Shaping a minibinder for a Geotalea response receiver

The target is a response receiver from Geotalea, possibly one domain of a larger protein. The binder is an 86-residue minibinder.

Target sequence: MASAKNEKKARILIAEDDPMASNLLQNMLDLIGFDTDVAQTGAEAVKMWEQGEYDLITMDVQMPRMDGLTATRIIREKEKATGGHIPIVAMSAHTFSEDEEKGYAAGMDAYLTKPLDLEHGLATIKALIEC

Starting binder: SREELERYLEEIKEFFKNVRRFIRNYFDKEERKEYRKKLLDLAKNFLKELKKEFGDEDEDEDEDEELIEYAEEKIDDLVDKYVFPL

The two are predicted to dock like this:
């Protein structure tokens, strides 16, 4: 659907510690119409989410010091006080059933594998943002 | 190291494959022309970042030069295969 819905681009926070991986994901998301910012740690992701206005977070499950599950739990706990529920999409190189269960228990809303498939990724992200 | 470089090049390859498929499926001729230019600029930026990561280390200068030449060849191959045909 090539309709011009360009009043505001959705903003996505990318939590990813590898600079090359974050650069690749930024360029993929830019191509399909999103604005992005990058957090290089889970703690930075929580801070940026608090300070900014984001429509969705793509959260790498494995990051140093504060992993994506811990960052997600902190966000969900803070949302109990402030309201809202930012969509959080886990990004993982491999999907194992027990890792997915831990992600959903922490409060993640979906799982996508790396490298991101643009068509599937777009559908998932749009579905979560439009809810 | 050579192994790290190969991993990054494989990720870049998968990026261009994925993007090419998406552009061919969903963009018209004018959009493809504009995004081809953007992808050429991205390839230059990817190479620039690889040169920073693998070319400015305190290691043997000859080994760094060989790694950079390899990266240039691989990026050029990816552009030829996935970007120019758009």
């Amino acid at each position: 659907m090539a309709s011009a819905k360009n009043e505001k681009k959705a903003r996505i926070l990318i939590a990813e510690d590898d600079p090359m991986a974050s650069n690749l994901l930024q360029n993929m998301l830019d191509l399909i119409g999103f604005d992005t910012d990058v957090a290089q740690t889970g703690a930075e992701a929580v801070k940026m989410w608090e300070q900014g206005e984001y429509d969705l977070i793509t959260m790498d499950v494995q990051m140093p010091r504060m992993d994506g599950l811990t960052a997600t739990r902190i966000i969900r706990e803070k949302e109990k006080a402030t309201g809202g529920h930012i969509p959080i999409v886990a990004m993982s190189a491999h999907t194992f059933s027990e890792d997915e269960e831990k992600g959903y228990a922490a409060g993640m809303d979906a799982y996508l594998t790396k490298p991101l498939d643009l068509e599937h990724g777009l559908a998932t992200i749009k579905a979560l943002i439009e809810c | 190291s050579r192994e790290e470089l190969e991993r990054y090049l494989e990720e870049i390859k998968e990026f261009f494959k994925n993007v090419r498929r998406f552009i061919r499926n969903y963009f018209d001729k004018e959009e493809r022309k504009e995004y081809r230019k953007k992808l050429l600029d991205l390839a230059k930026n990817f190479l620039k970042e690889l040169k920073k990561e693998f070319g400015d280390e305190d290691e043997d200068e000859d080994e760094d030069e060989e790694l950079i030449e390899y990266a240039e060849e691989k990026i050029d191959d990816l552009v030829d295969k996935y970007v120019f045909p758009l």

The site spans a helical stretch of the target from Met20 to Ile32, the nearby loop residue Asp18, and a loop and helix from Pro115 to Leu122. The binder faces it with its first and second helices. Every structure and binding effect here is computed, not measured.

Each variant is made from, and compared with, the best design so far. Swapped residues always belong to the binder.

Q: Is a gain, a loss or no change predicted from alanine in place of Glu11 and leucine in place of Phe22?

A: A loss. Phe22 lies against the target's Ile32, Leu118, Glu119 and Leu122, while leucine reaches only Leu118 and Glu119. That thinner packing may outweigh removing Glu11's negative charge from beside the target's Asp18.

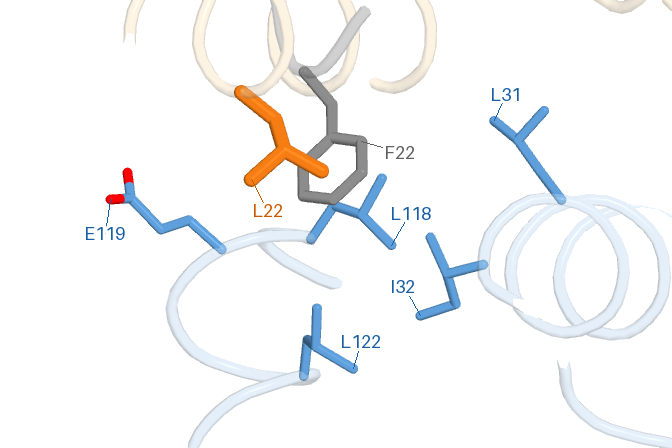
Leucine in place of Phe22 near target Ile32, Leu118, Glu119 and Leu122, with the old side chain gray, the new one orange and target residues blue. Each close-up shows one of several predicted models, with close polar atoms joined by dashes; only those that persist from model to model count as bonds in the text.

Q: With arginine in place of Tyr26, is the binder predicted to retain less affinity?

A: No, it holds more. Tyrosine hydrogen-bonds to the target's Glu119, whereas arginine forms a salt bridge, probably a better match for that negative charge. Arg26 is kept.

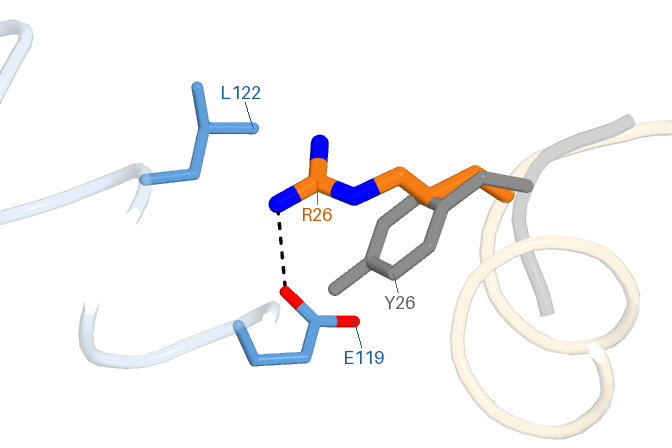
Arginine in place of Tyr26, with target Glu119 and Leu122.

Q: Is affinity likely to rise or fall with serine in place of Asn18, lysine in place of Lys21's predecessor Arg21, isoleucine in place of Leu42 and valine in place of Phe46?

A: It is predicted to rise. Ser18 retains a hydrogen bond to the target's Leu118 backbone, and Lys21 the salt bridge to its Asp117. On the second helix, Ile42 still meets target Asn27, while Val46 gives up phenylalanine's packing on target Leu24. The binder's Ile12 now covers that leucine, and its Asn45 hydrogen-bonds to target Asn23 and Asn27. Smaller side chains may let the helices settle better. All four swaps are kept, with credit unassigned.

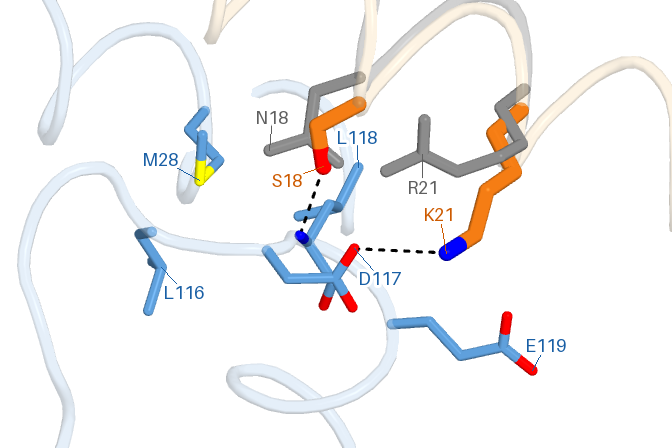
Serine in place of Asn18 and lysine in place of Arg21, with target Leu116, Asp117 and Leu118.

Q: Weaker or stronger in prediction: threonine in place of Glu11, leucine in place of Glu14, histidine in place of Phe22 and lysine in place of Arg26?

A: Much weaker, and the binder cannot be placed reliably. Putting polar histidine where Phe22 meets the target's Ile32, Leu118 and Leu122 is one plausible cause.

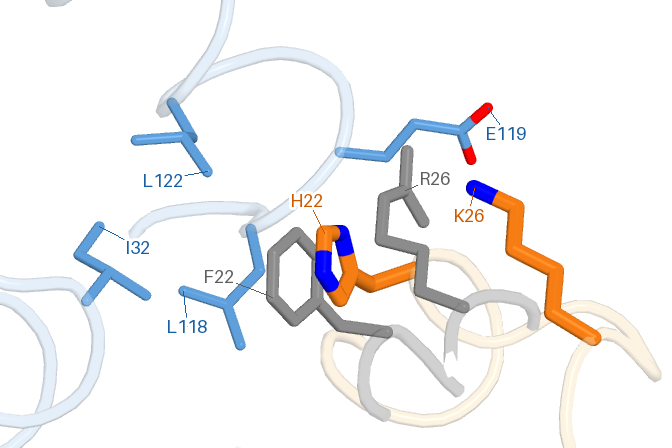
Histidine in place of Phe22 and lysine in place of Arg26, with target Ile32, Leu118, Glu119 and Leu122.

Q: What is the computed verdict on asparagine in place of Ile42?

A: Strongly unfavourable, with no dependable bound arrangement. Although Ile42 rests on the target's polar Asn27, the position seems to need a hydrophobic side chain, perhaps also to support the binder's fold.

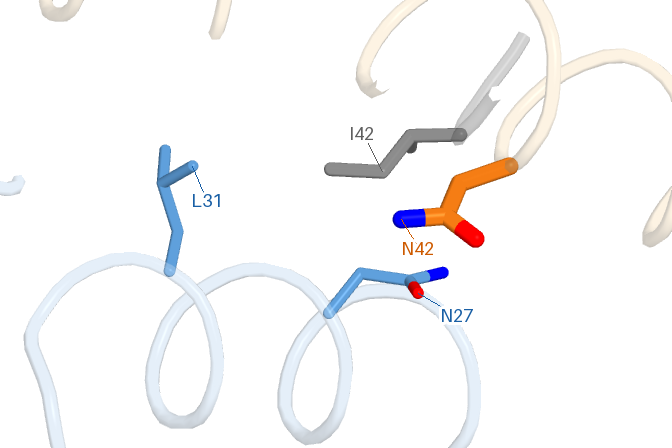
Asparagine in place of Ile42, overlaid on the earlier design's pose, with target Asn27 and Leu31.

Q: What happens to predicted binding with glutamine in place of Lys21, isoleucine in place of Val46, aspartate in place of Glu49 and glutamine in place of Leu50?

A: It weakens. Ile46 packs against the target's Asn23 and Leu24, but Gln21 cannot form a salt bridge with its Asp117, and Gln50 brings a polar group against its Met20. Ser18 also loses its backbone hydrogen bond. Any of these could contribute.

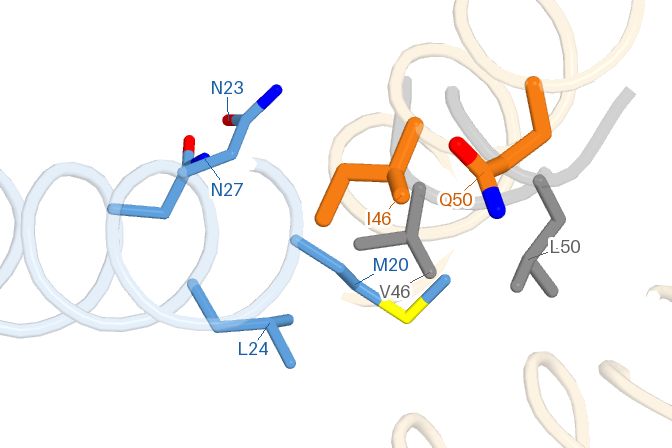
Isoleucine in place of Val46 and glutamine in place of Leu50, with target Met20, Asn23 and Leu24.

Q: Should we expect a gain, a loss or no change from glycine in place of Lys38?

A: A loss. Lysine's long carbon chain leans on the target's Leu31. Glycine removes that contact and may also loosen the second helix.

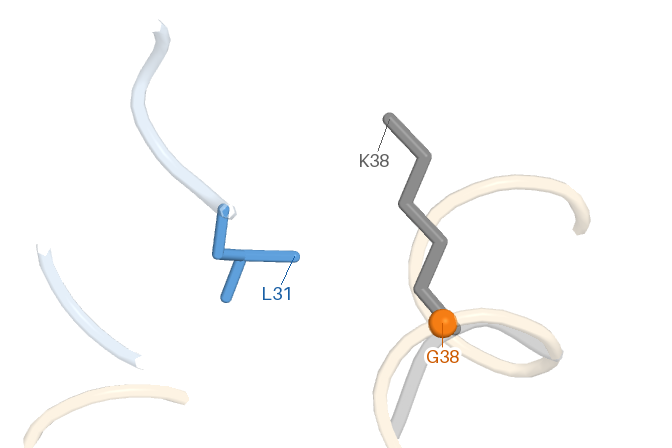
Glycine in place of Lys38, with target Leu31.

Q: Does the variant with leucine in place of Ile42 retain less predicted affinity?

A: Yes, it retains less. Both side chains meet the target's Asn27, but with leucine the binder's Phe15 loses contact there and its Asn45 loses its hydrogen bonds. Shape appears to matter as well as hydrophobicity.

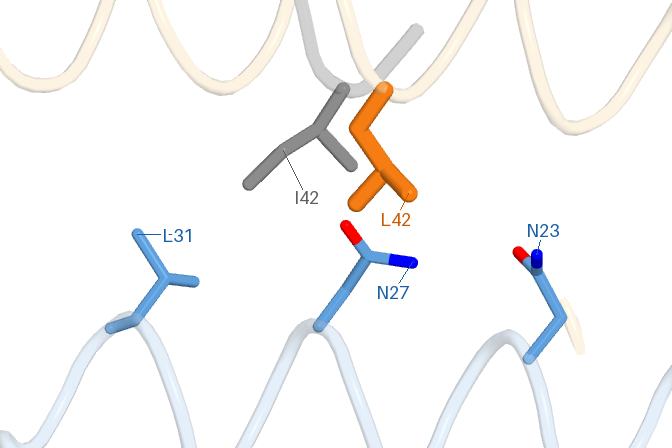
Leucine in place of Ile42, with target Asn23, Asn27 and Leu31.

Q: Is affinity likely to rise or fall with tyrosine in place of Ile12, glutamate in place of Lys21, proline in place of Asn25 and glycine in place of Glu49?

A: It is predicted to fall sharply. Tyr12 still covers the target's Met20 and Leu24, but Glu21 gives up the salt bridge to its Asp117. Proline and glycine may also destabilise the binder's helices.

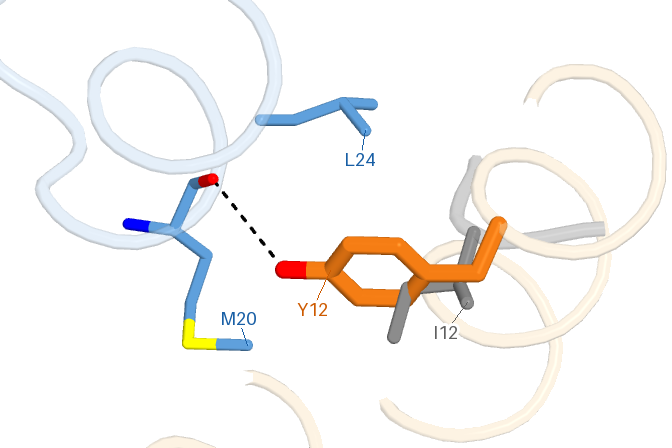
Tyrosine in place of Ile12, with target Met20 and Leu24.

Q: Weaker or stronger, as modelled: phenylalanine in place of Tyr8 and threonine in place of Glu11?

A: Much weaker. Phe8 keeps contact with the target's Met20 but cannot hydrogen-bond to its Asp18. Thr11, like glutamate, only grazes target Leu24. The binder's Arg7, Ile12 and Phe15 also lose contacts, so the lost hydrogen bond need not be the cause.

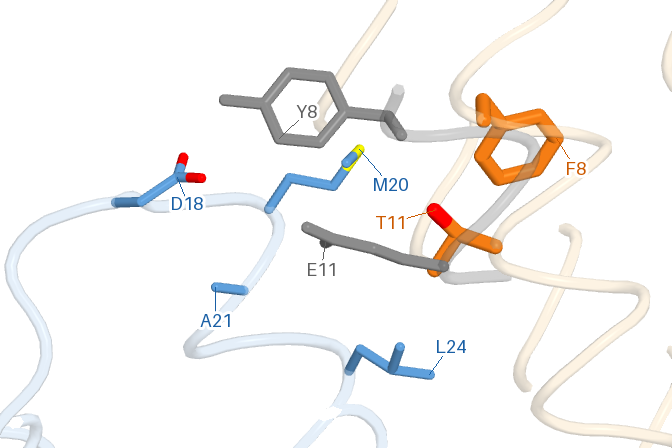
Phenylalanine in place of Tyr8 and threonine in place of Glu11, with target Asp18, Met20 and Leu24.

Q: What is the predicted verdict on leucine in place of Glu49?

A: Favourable; binding goes up. Glutamate only brushes the target's Met20 and Asn23, while leucine packs against both. Covering the greasy methionine seems to outweigh losing the binder's Asn45 hydrogen bonds and Arg7 salt bridge. Leu49 is kept.

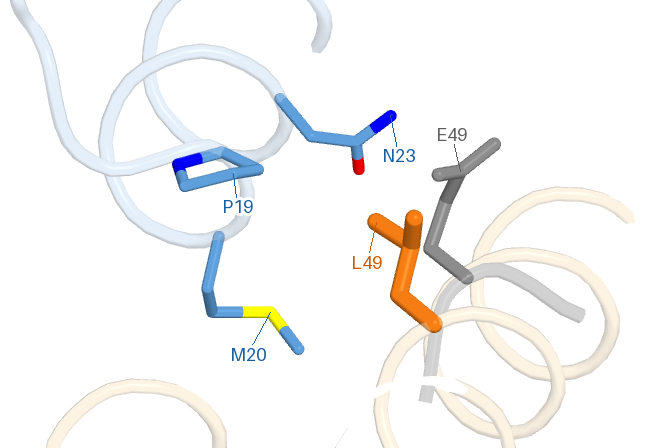
Leucine in place of Glu49, with target Pro19, Met20 and Asn23.

Q: What happens to computed binding with aspartate in place of Tyr8 and isoleucine in place of Phe22?

A: It gets much weaker. Asp8 sets a negative charge beside the target's Asp18, and Ile22 reaches only Leu118 of the patch that phenylalanine covers. Repulsion and lost packing may both count.

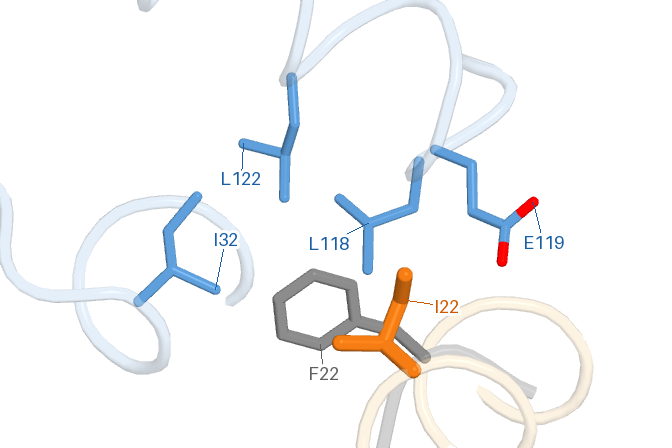
Isoleucine in place of Phe22, with target Ile32, Leu118, Glu119 and Leu122.

Q: Is a gain, a loss or no change expected from histidine in place of Leu49?

A: A loss. Histidine meets the target's Asn23 but leaves its Met20, as do the binder's Ile12 and Val46. Asn45's hydrogen bonds return, which again suggests that covering the methionine matters more.

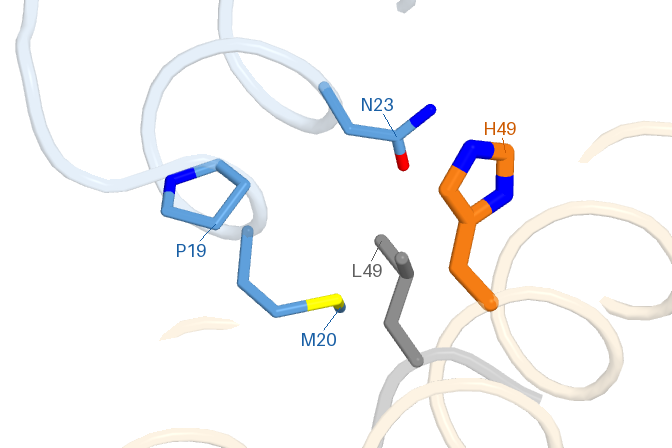
Histidine in place of Leu49, with target Pro19, Met20 and Asn23.

Q: With threonine in place of Val19 and aspartate in place of Ile42, is less affinity predicted?

A: Yes, far less, and no trustworthy complex emerges. Both original residues touch the target's Leu31, and Val19 also its Met28. Polar replacements probably suit this hydrophobic surface poorly, echoing asparagine at position 42.

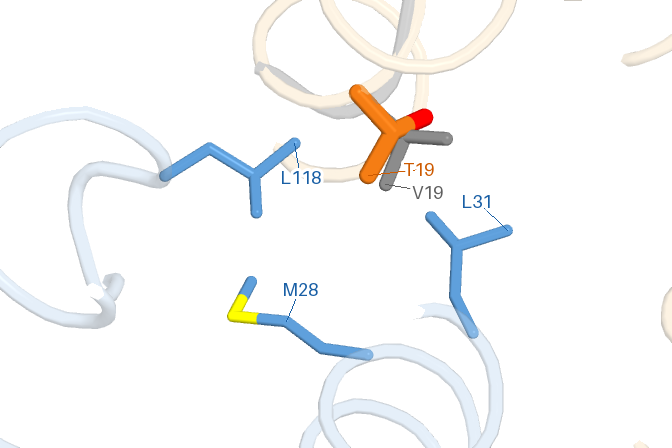
Threonine in place of Val19, with target Met28, Leu31 and Leu118.

Q: Is affinity likely to rise or fall with methionine in place of Glu14, tryptophan in place of both Ser18 and Val19, and lysine in place of Asn25?

A: A steep fall is predicted. Both tryptophans find hydrophobic partners, but Ser18's backbone hydrogen bond goes, and the binder's Phe22 loses the target's Leu118 and Glu119. The large rings may crowd it out. Met14 also drops glutamate's contact with target Pro115.

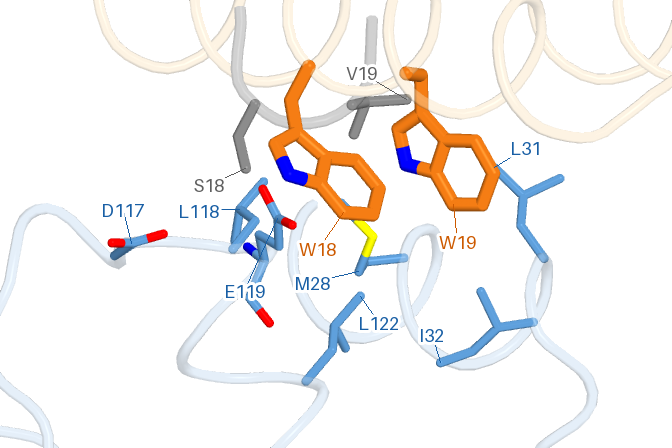
Tryptophans in place of Ser18 and Val19, with target Leu31, Ile32, Leu118, Glu119 and Leu122.

Q: Weaker or stronger in prediction: tyrosine in place of Glu11?

A: Neither. Tyrosine removes the like charge near the target's Asp18 and packs on its Ala21, Leu24 and Pro115, while the binder's Val19 loses target Met28. The contacts do not clearly explain the flat result. Glu11 stays.

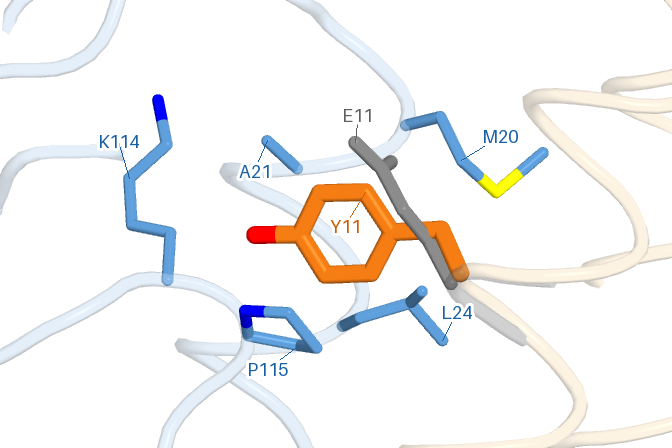
Tyrosine in place of Glu11, with target Ala21, Leu24 and Pro115.

Q: What is the modelled verdict on isoleucine in place of Val19 and phenylalanine in place of Arg26?

A: Unfavourable; binding goes down. Ile19 keeps valine's contacts with the target's Met28 and Leu31, and Phe26 lies against its Glu119. Losing positive charge might matter, but in the best design so far Arg26 only skims target Leu122, so the cause is unclear.

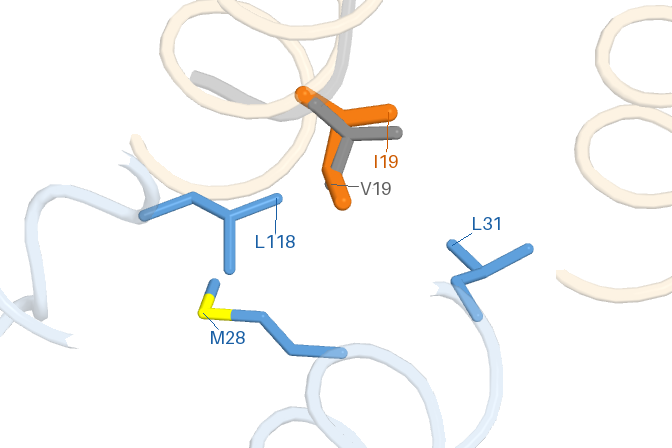
Isoleucine in place of Val19, with target Met28, Leu31 and Leu118.

Q: What happens to predicted binding with histidine in place of Phe15, threonine in place of Ser18, tryptophan in place of Phe22 and valine in place of Tyr35?

A: It gets far weaker, leaving the binder's position uncertain. Phe15 normally covers the target's Leu24, Asn27 and Met28, Tyr35 its Leu31, and Phe22 the patch around its Leu118. Altering all these rings together may disrupt the hydrophobic core of the interface.

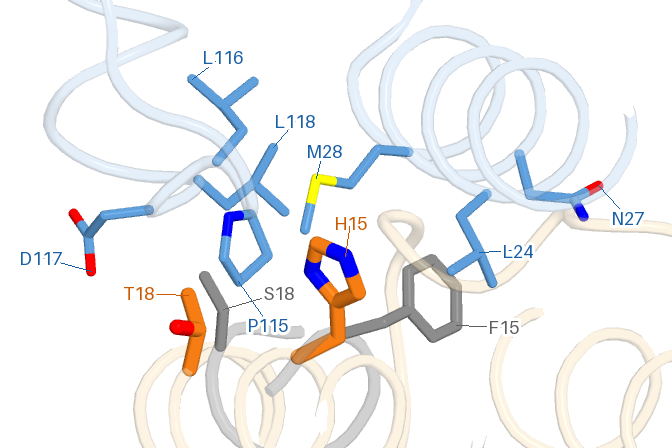
Histidine in place of Phe15 and threonine in place of Ser18, overlaid on the earlier design's pose, with target Leu24, Asn27, Met28 and Leu118.

Q: Is a gain, a loss or no change predicted from histidine in place of Tyr8 and arginine in place of Lys38?

A: A gain. His8 stays on the target's Met20, though the hydrogen bond to its Asp18 goes. Arg38 keeps lysine's contact with target Leu31 and adds a salt bridge and a backbone hydrogen bond with target Asp30. These are a plausible source of the gain, though neither swap is tested alone. Both are kept.

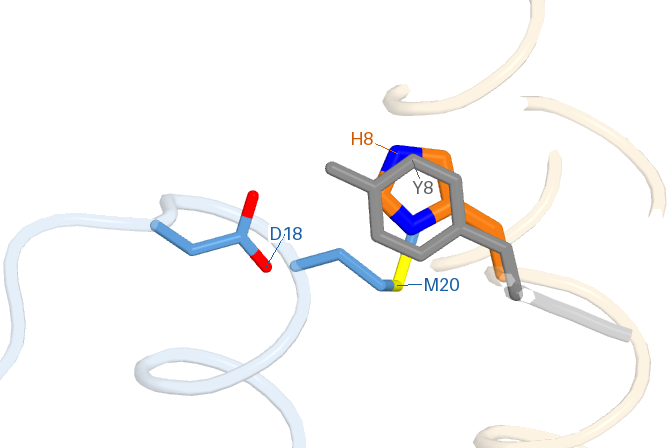
Histidine in place of Tyr8, with target Asp18 and Met20.

This variant is the best overall, carrying His8, Ser18, Lys21, Arg26, Arg38, Ile42, Val46 and Leu49. It is predicted to bind far better than the starting design, with a confidently modelled interface.

Final binder: SREELERHLEEIKEFFKSVRKFIRNRFDKEERKEYRKRLLDIAKNVLKLLKKEFGDEDEDEDEDEELIEYAEEKIDDLVDKYVFPL

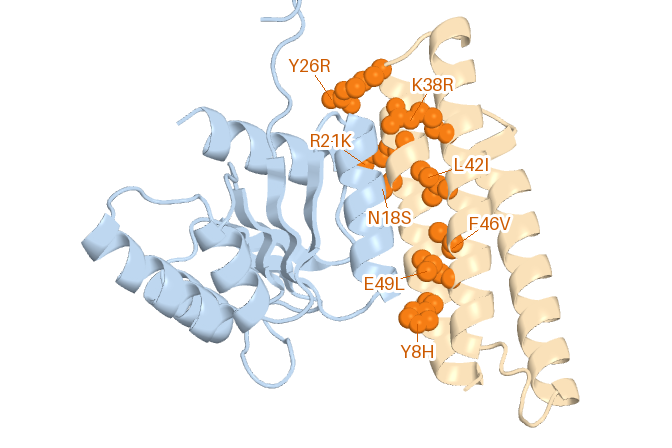
The final complex, with the target pale blue, the binder pale orange and side chains that differ from the start as orange spheres.

For this target, the predictions favour a hydrophobic centre. The binder's Phe15 covers target Leu24 and Met28, and its Phe22 spans target Ile32, Leu118 and Leu122. Val19, Tyr35 and Ile42 gather around target Leu31, while His8, Ile12, Val46, Leu49 and Leu50 surround target Met20. Single swaps specifically support isoleucine at 42 and leucine at 49.

Around that centre, the favoured design offers positive side chains to the target's acids: Lys21 to Asp117, Arg26 to Glu119 and Arg38 to Asp30. A small serine at binder position 18 reaches the target's backbone. The predictions argue against polar residues at 42 and glycine at 38. Less directly, from combined swaps, they discourage replacing either central phenylalanine, tryptophans at 18 and 19, acids at 8 or 21, and proline within the first helix.